User: The target is a type II toxin-antitoxin system HicA family toxin from an unclassified Methanoculleus.

Target sequence: MSRRPANRKARYHQISSTRSISLPRHPVVSGFETIKALKKLGFSFLRQVGSHVQMRKVVEGRRLRVTIPLHDELSTATLNTIVTDVAEFEGMTKEQIYDLLR

Starting nanobody, numbered sequentially along the chain: QVQLQESGGGLVQAGGSLRLSCAASGRLDDDYEMGWFRQAPGKEREFVAAVVFIFDYTYYADSVKGRFTISRDNAKNTVFLQMNSLKPEDTAVYYCAGTRRFRISESEEYYSYWGKGTQVTVSS

Predicted structure:
Amino acid sequence: MSRRPANRKARYHQISSTRSISLPRHPVVSGFETIKALKKLGFSFLRQVGSHVQMRKVVEGRRLRVTIPLHDELSTATLNTIVTDVAEFEGMTKEQIYDLLR
Amino acid sequence: QVQLQESGGGLVQAGGSLRLSCAASGRLDDDYEMGWFRQAPGKEREFVAAVVFIFDYTYYADSVKGRFTISRDNAKNTVFLQMNSLKPEDTAVYYCAGTRRFRISESEEYYSYWGKGTQVTVSS
């Protein structure tokens, strides 16, 4: 039994645009949860600068440094940048990284 | 729901040492940050030291760096403050404090759990 997506999509037609509403494609996560996920991936604490934590991972001459704001909710842009960089470094998909944040 | 109890306070001569203990009512997992604050008569409570459990990262107020060391036991039930080279201006009630989901901040507003405090008096 397929359901049309319902409900909410149909009402978006009033000519008012729905284009400007960007629904998150990722979980809503804190800096704290992001740091825990990076630690599980083998990143280590490097330093704190103000309200930001820097973590680093080094693998056979490759390294990545990631800066994570200690906010209760990371902005979509910030989280996507972190996830993109980590996914490329690890050879994982962004979805696999987002799954660690859930 | 975490209860904290300090011990180890007392009277000590300047230049001496004391070790404070903070016992938690249960095991503190890696999500915790635990710290020490102090309040001298007529002054606001101020940050002393903290440890972030997930990294074992410690940090200190400038006034105690090099003299005080925060640490914890392997069971994560007890946090310690080793206080060396004590000065009369270290005289205060010392409070253990904790929060789940570390913030790495000296602000007491981020700490949810507080002990009753233990008096430290440093005589000249």

Reply: All structures and effects of sequence changes discussed here are computed predictions, not measurements.

User: What does I54W do in the binder's CDR2?

Reply: It is predicted to weaken binding sharply. Ile54 rests against target Lys36 and Lys39, with a backbone hydrogen bond to the latter. The tryptophan variant cannot be placed reliably, perhaps because its ring is too bulky for this spot. The starting design remains the reference, the best so far against which each variant is compared.

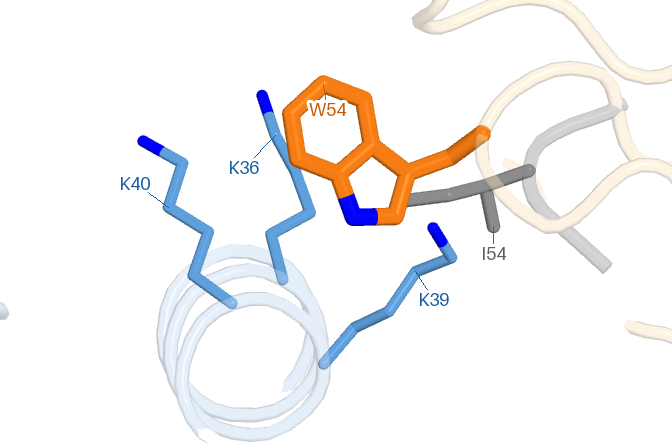
I54W near target Lys36, Lys39 and Lys40, with the old side chain gray, the new one orange and target residues blue. Throughout, dashed lines are the polar contacts of just the one model drawn; the discussion ignores those that don't recur across predictions.

User: What about I54K with F102Y in CDR3?

Reply: Predicted binding is much weaker, and the binding mode is uncertain. Lys54 would bring positive charge beside two target lysines, while Tyr102 would add a hydroxyl where Phe102 meets the target's nonpolar Phe32 and Ile35. Either could be responsible.

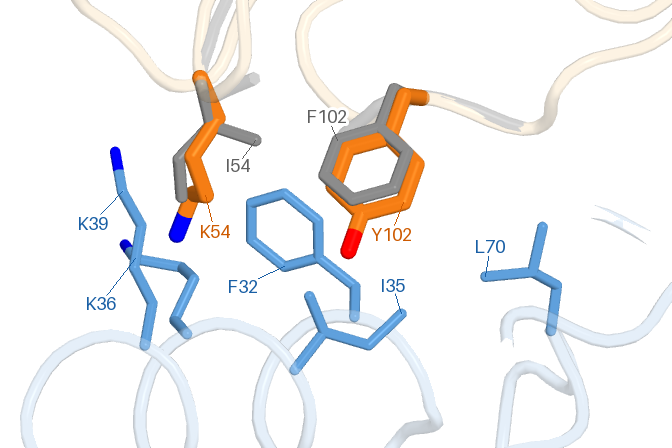
I54K and F102Y overlaid on the reference pose, near target Phe32, Ile35, Lys36 and Lys39.

User: And F55I?

Reply: This swap is predicted to weaken binding. The binder's Phe55 covers a hydrophobic patch made of target Ile35, Phe45 and Met55. A smaller, branched isoleucine may cover it poorly, though there is no dependable structure to show that.

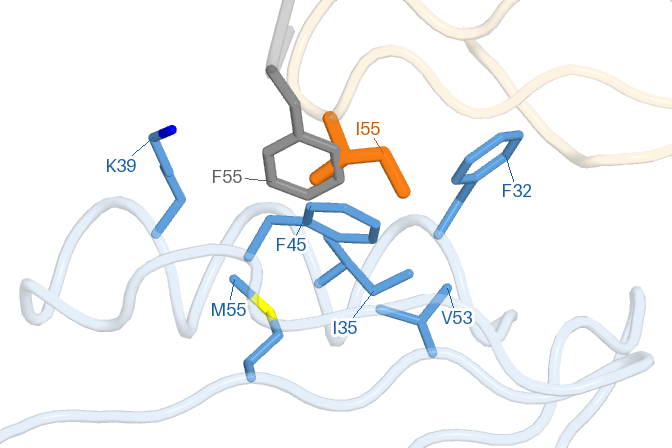
F55I beside target Ile35, Lys39, Phe45 and Met55.

User: How do F55L and Y57H fare together?

Reply: They are predicted to strengthen binding, and both enter the reference. Leu55 keeps target Ile35 and Phe45, trading Met55 for Lys39. His57 lies against target Phe45 as tyrosine does, and adds a hydrogen bond to target Gln48. A ring with hydrogen-bonding nitrogens plausibly suits those two neighbors, but neither swap can be credited separately.

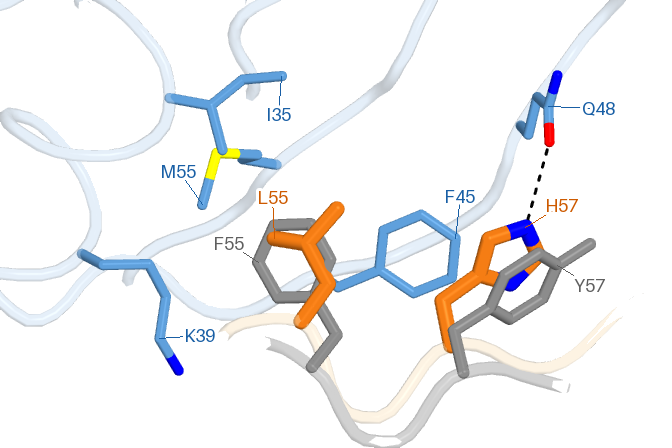
F55L and Y57H with target Ile35, Lys39, Phe45, Gln48 and Met55.

User: From there, what about D31T in CDR1 plus L55I?

Reply: The pair is expected to weaken binding greatly, and yields no trustworthy placement. In the reference, Asp31 touches target Phe32 and forms a salt bridge with target Lys36, which neutral threonine cannot do. Isoleucine also reshapes binder position 55, so the cause may be shared.

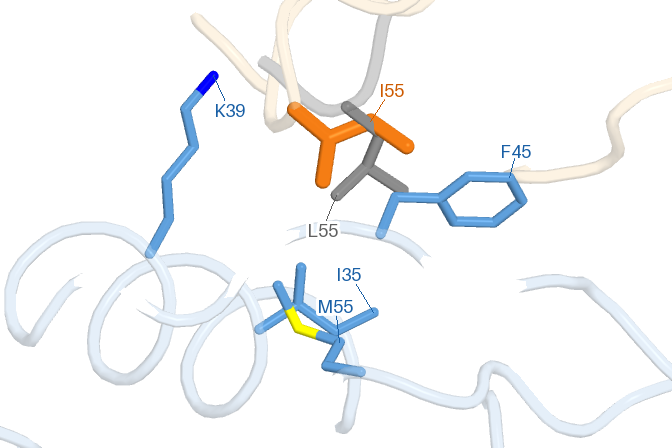
The L55I swap of this pair, near target Ile35, Lys39, Phe45 and Met55.

User: What happens with L55V and H57W?

Reply: Modelled binding weakens steeply, with the complex left unresolved. Valine may be too short to reach the target's hydrophobic patch, and tryptophan may not fit where His57 bonds to target Gln48.

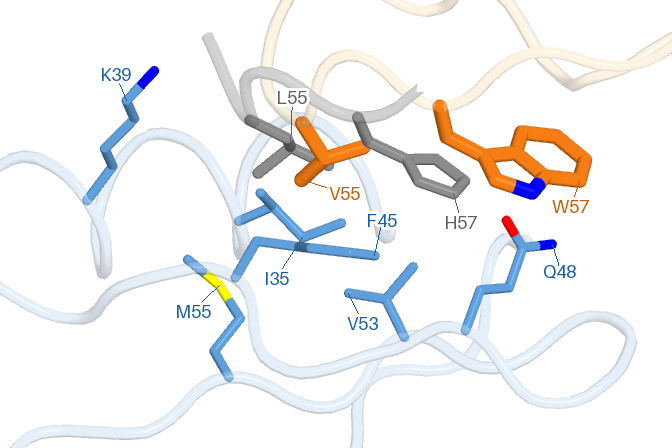
L55V and H57W among target Ile35, Lys39, Phe45 and Gln48.

User: And L55I alone?

Reply: It is predicted to weaken binding. Ile55 retains target Phe45 but loses Ile35 and Lys39. Nearby, binder Ile54 loses target Lys36, and binder His57 loses its hydrogen bond to target Gln48. Leucine and isoleucine are the same size, so branching next to the backbone is the likely problem, consistent with the other isoleucine and valine variants here.

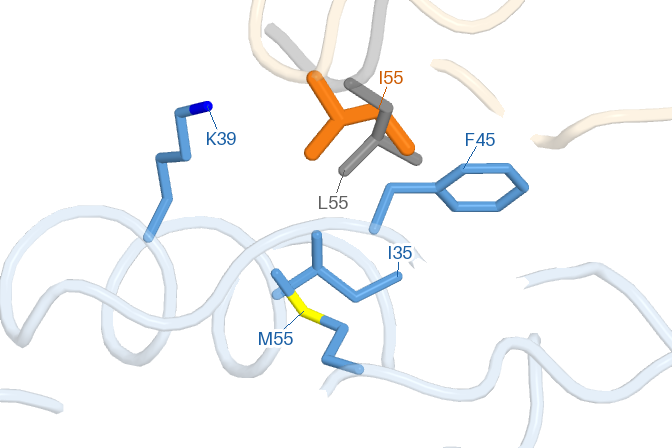
L55I facing target Ile35, Lys39, Phe45 and Met55.

User: What does L55F with I104W give?

Reply: It is predicted to strengthen binding greatly, making this variant the reference. Phe55 regains target Met55 while keeping leucine's contacts. In CDR3, Ile104 reaches only target Gln48 and Leu70, whereas Trp104 also reaches Phe45 and Val53, suggesting that the broad ring covers more hydrophobic surface.

Elsewhere, binder Asp30 and Arg101 gain salt bridges to target Lys39 and Glu33 respectively, and binder Phe102 picks up target Lys36. The hydrogen bond from His57 to target Gln48 disappears, so it seems dispensable. The gain belongs to the two swaps jointly.

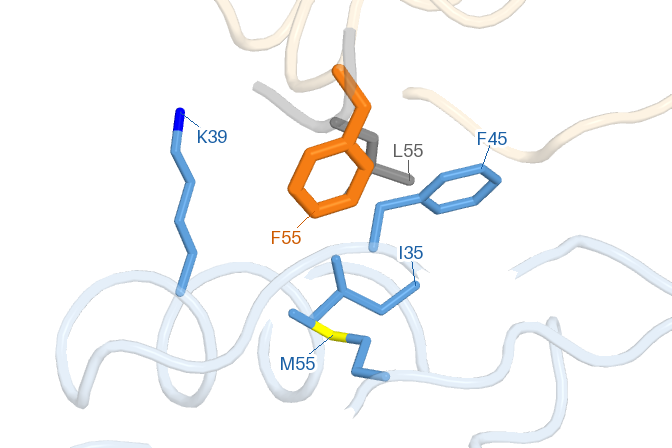
The L55F swap of this pair, with target Ile35, Lys39, Phe45 and Met55.

User: What about Y110R in CDR3?

Reply: Predicted binding strengthens, and Arg110 joins the reference. Tyr110 has no consistent contact with the target, but arginine forms a salt bridge with target Asp72, already a partner of binder Arg103. A long, positive side chain probably suits the approach to this acidic loop residue.

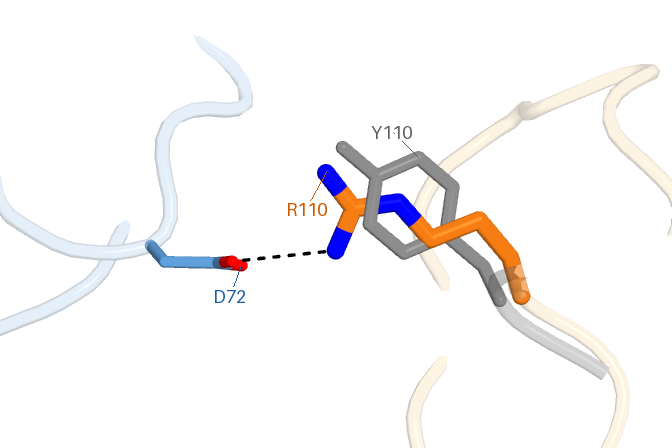
Y110R and target Asp72.

User: How does D31I compare?

Reply: It is predicted to weaken binding severely, leaving the binder's position uncertain. Isoleucine might still touch target Phe32, but it cannot replace the salt bridge to target Lys36. Together with the threonine variant, this suggests that the negative charge matters.

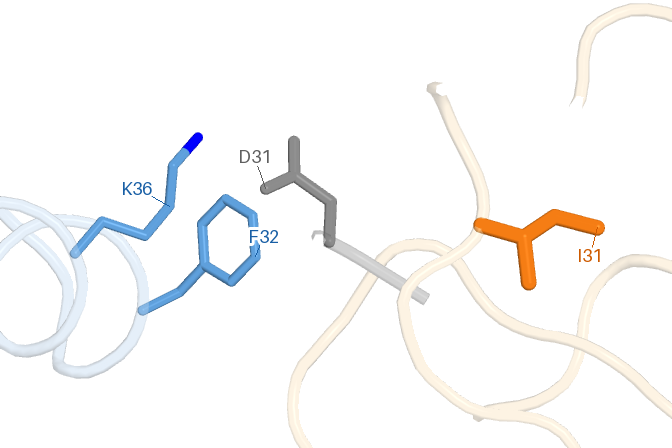
D31I superimposed on the reference pose, beside target Phe32 and Lys36.

User: And F55L combined with R103Y?

Reply: Much weaker binding is predicted. Leu55 holds target Ile35 and Phe45 but gives up Lys39 and Met55. Tyr103 only grazes target His71 and Asp72, without arginine's salt bridge. The binder also loses the salt bridges from Asp30 and Arg101, and the contact between Phe102 and target Lys36, so the disturbance extends beyond the swapped sites.

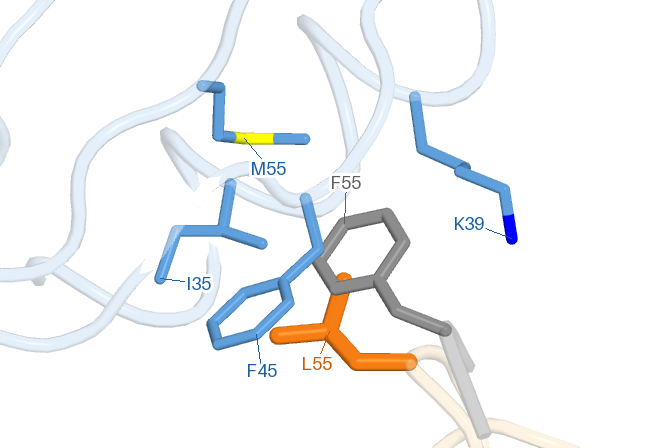
The F55L swap of this pair, near target Ile35, Lys39, Phe45 and Met55.

User: What do R101Y and F102I do?

Reply: Together they weaken predicted binding drastically, and no reliable arrangement emerges. In the reference, Arg101 hydrogen-bonds to target Ser30, lies against Phe32 and pairs with Glu33, while binder Phe102 contacts target Phe32, Ile35 and Lys36. The swaps remove a charge at one position and an aromatic ring at the next, and either loss could matter.

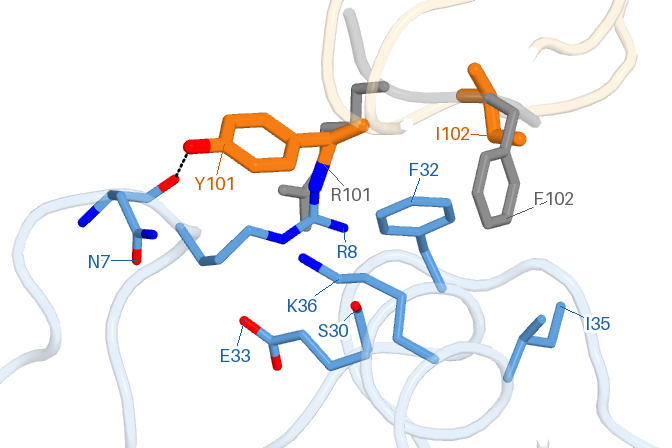
R101Y and F102I near target Ser30, Phe32, Glu33, Ile35 and Lys36.

User: What about F55R with F102L?

Reply: Binding is expected to be far weaker, with no clear docking geometry. Arg55 would put a charge on the hydrophobic patch next to target Lys39, and Leu102 would offer less surface to target Phe32 and Ile35. Their effects cannot be separated.

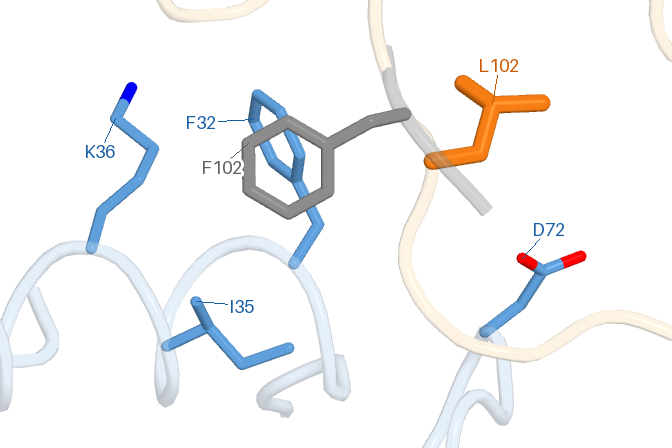
The F102L swap overlaid on the reference pose, with target Phe32, Ile35, Lys36 and Asp72.

User: How does R101M do by itself?

Reply: It is predicted to weaken binding markedly, and its placement is unreliable. Methionine keeps a long, flexible chain but cannot reproduce arginine's polar interactions with target Ser30 and Glu33. Nonpolar contact with target Phe32 is apparently not enough.

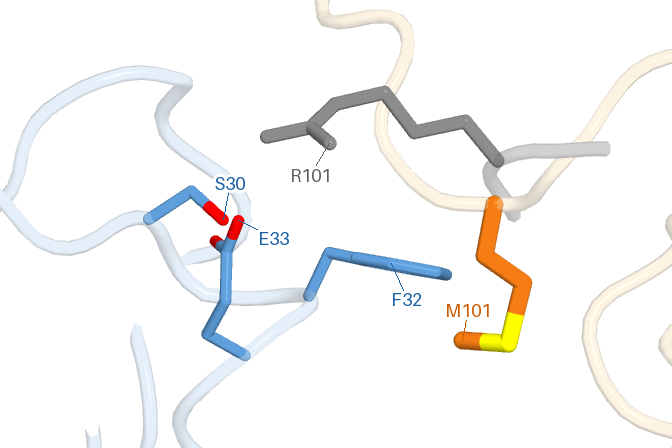
R101M laid over the reference pose, near target Ser30, Phe32 and Glu33.

User: And F102Y by itself?

Reply: One added hydroxyl is predicted to weaken binding greatly. It may crowd the site around target Phe32 and Ile35, or be buried without a hydrogen-bond partner. The modelled complex is too uncertain to say which.

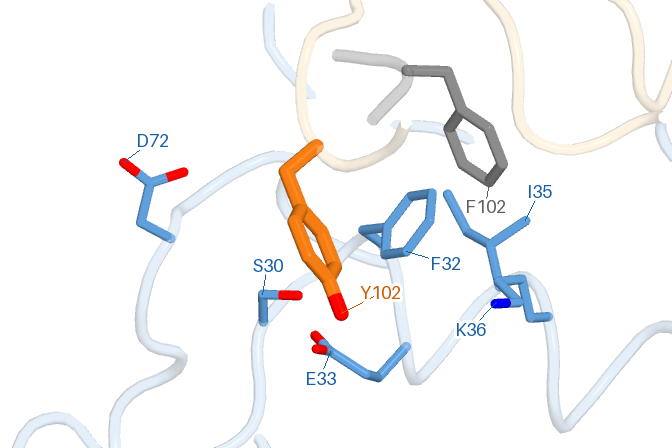
F102Y on the reference pose, with target Phe32, Ile35 and Lys36.

User: What comes of E106P and Y111F?

Reply: Predicted binding becomes much weaker. Neither CDR3 position contacts the target consistently before or after, so the contacts do not explain it. Proline's restricted backbone or the missing tyrosine hydroxyl might alter the loop's shape.

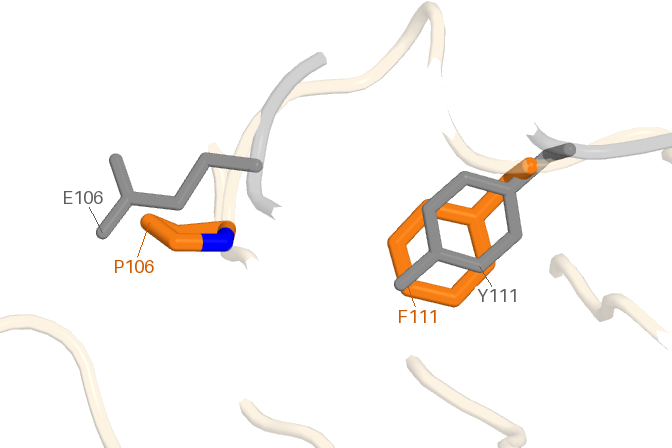
E106P and Y111F, with no target residue close enough to be drawn.

User: What about F55L with W104I?

Reply: This pair is predicted to weaken binding substantially. Leu55 loses target Lys39 and Met55, and Ile104 keeps only target Leu70. Binder His57 recovers its hydrogen bond to target Gln48, but binder Asp30 loses its salt bridge and Phe102 its contact with target Lys36. The two aromatic rings together seem worth more than that bond.

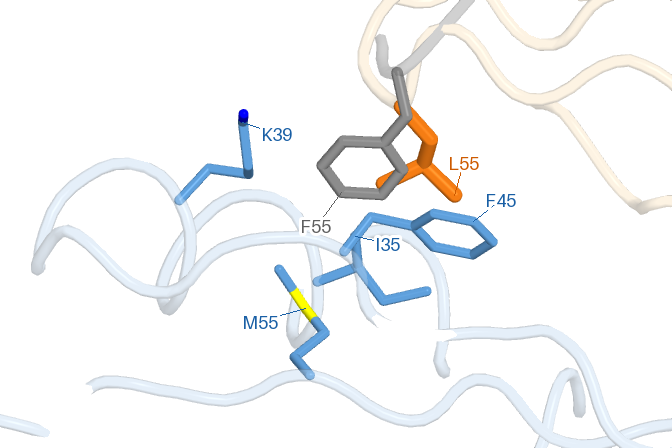
The F55L swap of this variant, beside target Ile35, Lys39, Phe45 and Met55.

User: And R101K with W104I?

Reply: Computed binding is far weaker. Lys101 stays against target Phe32 but, despite its positive charge, loses the links to Ser30 and Glu33, perhaps because it lacks arginine's reach and forked tip. Ile104 loses target Phe45 and Val53. Binder His57 again regains its bond, while Asp30 and Phe102 suffer the same losses as in the previous variant. Both swaps may contribute.

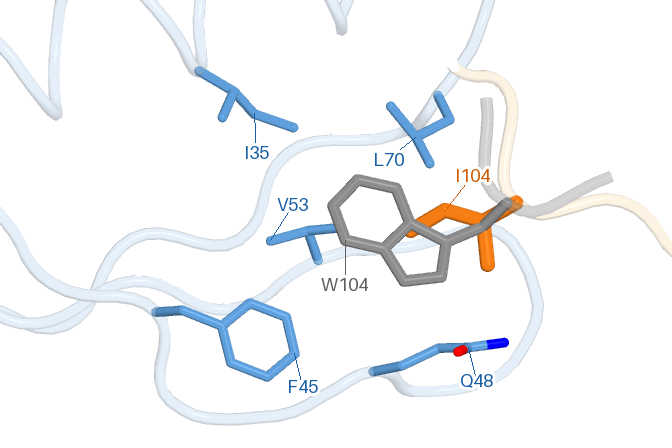
The W104I swap of this pair, with target Ile35, Phe45, Gln48, Val53 and Leu70.

User: Which design is best overall?

Reply: It is the reference carrying Y57H, I104W and Y110R, with the original Phe55 restored. It is predicted to bind much more strongly than the starting design, and its interface is modelled with confidence.

Its sequence: QVQLQESGGGLVQAGGSLRLSCAASGRLDDDYEMGWFRQAPGKEREFVAAVVFIFDHTYYADSVKGRFTISRDNAKNTVFLQMNSLKPEDTAVYYCAGTRRFRWSESEERYSYWGKGTQVTVSS

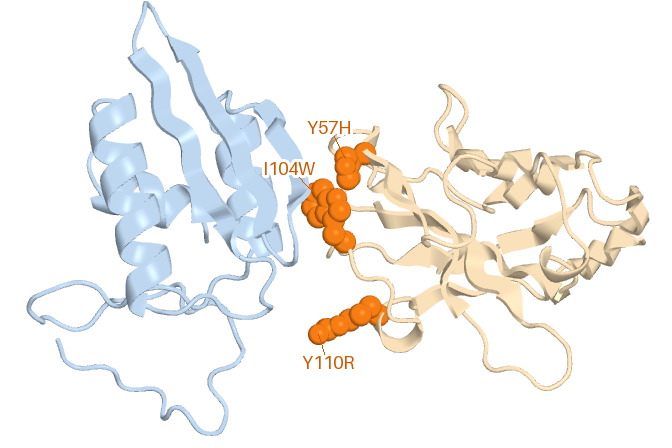
The final complex, with the target pale blue, the binder pale orange and side chains that differ from the start as orange spheres.

User: What does this target want from a binder?

Reply: The predictions favor aromatic side chains over its hydrophobic surface: Phe55 against target Ile35, Phe45 and Met55, Phe102 against target Phe32 and Ile35, and Trp104 across target Phe45, Val53 and Leu70. Binder His57 adds contact with target Phe45, and binder Ile54 lies along target Lys36 and Lys39.

Around that core, they favor complementary charges: binder Asp30 and Asp31 for target Lys39 and Lys36, Arg101 for target Glu33, and Arg103 and Arg110 for target Asp72.

Single swaps argue against isoleucine at binder positions 31 and 55, tryptophan at 54, methionine at 101 and tyrosine at 102. Paired swaps suggest, less firmly, avoiding positive charge at 54 or 55 and replacing Arg103 or Trp104. Leucine at 55 appears in both predicted gains and losses, so its value is unsettled. Even CDR3 positions without steady target contacts, such as 106 and 111, call for care.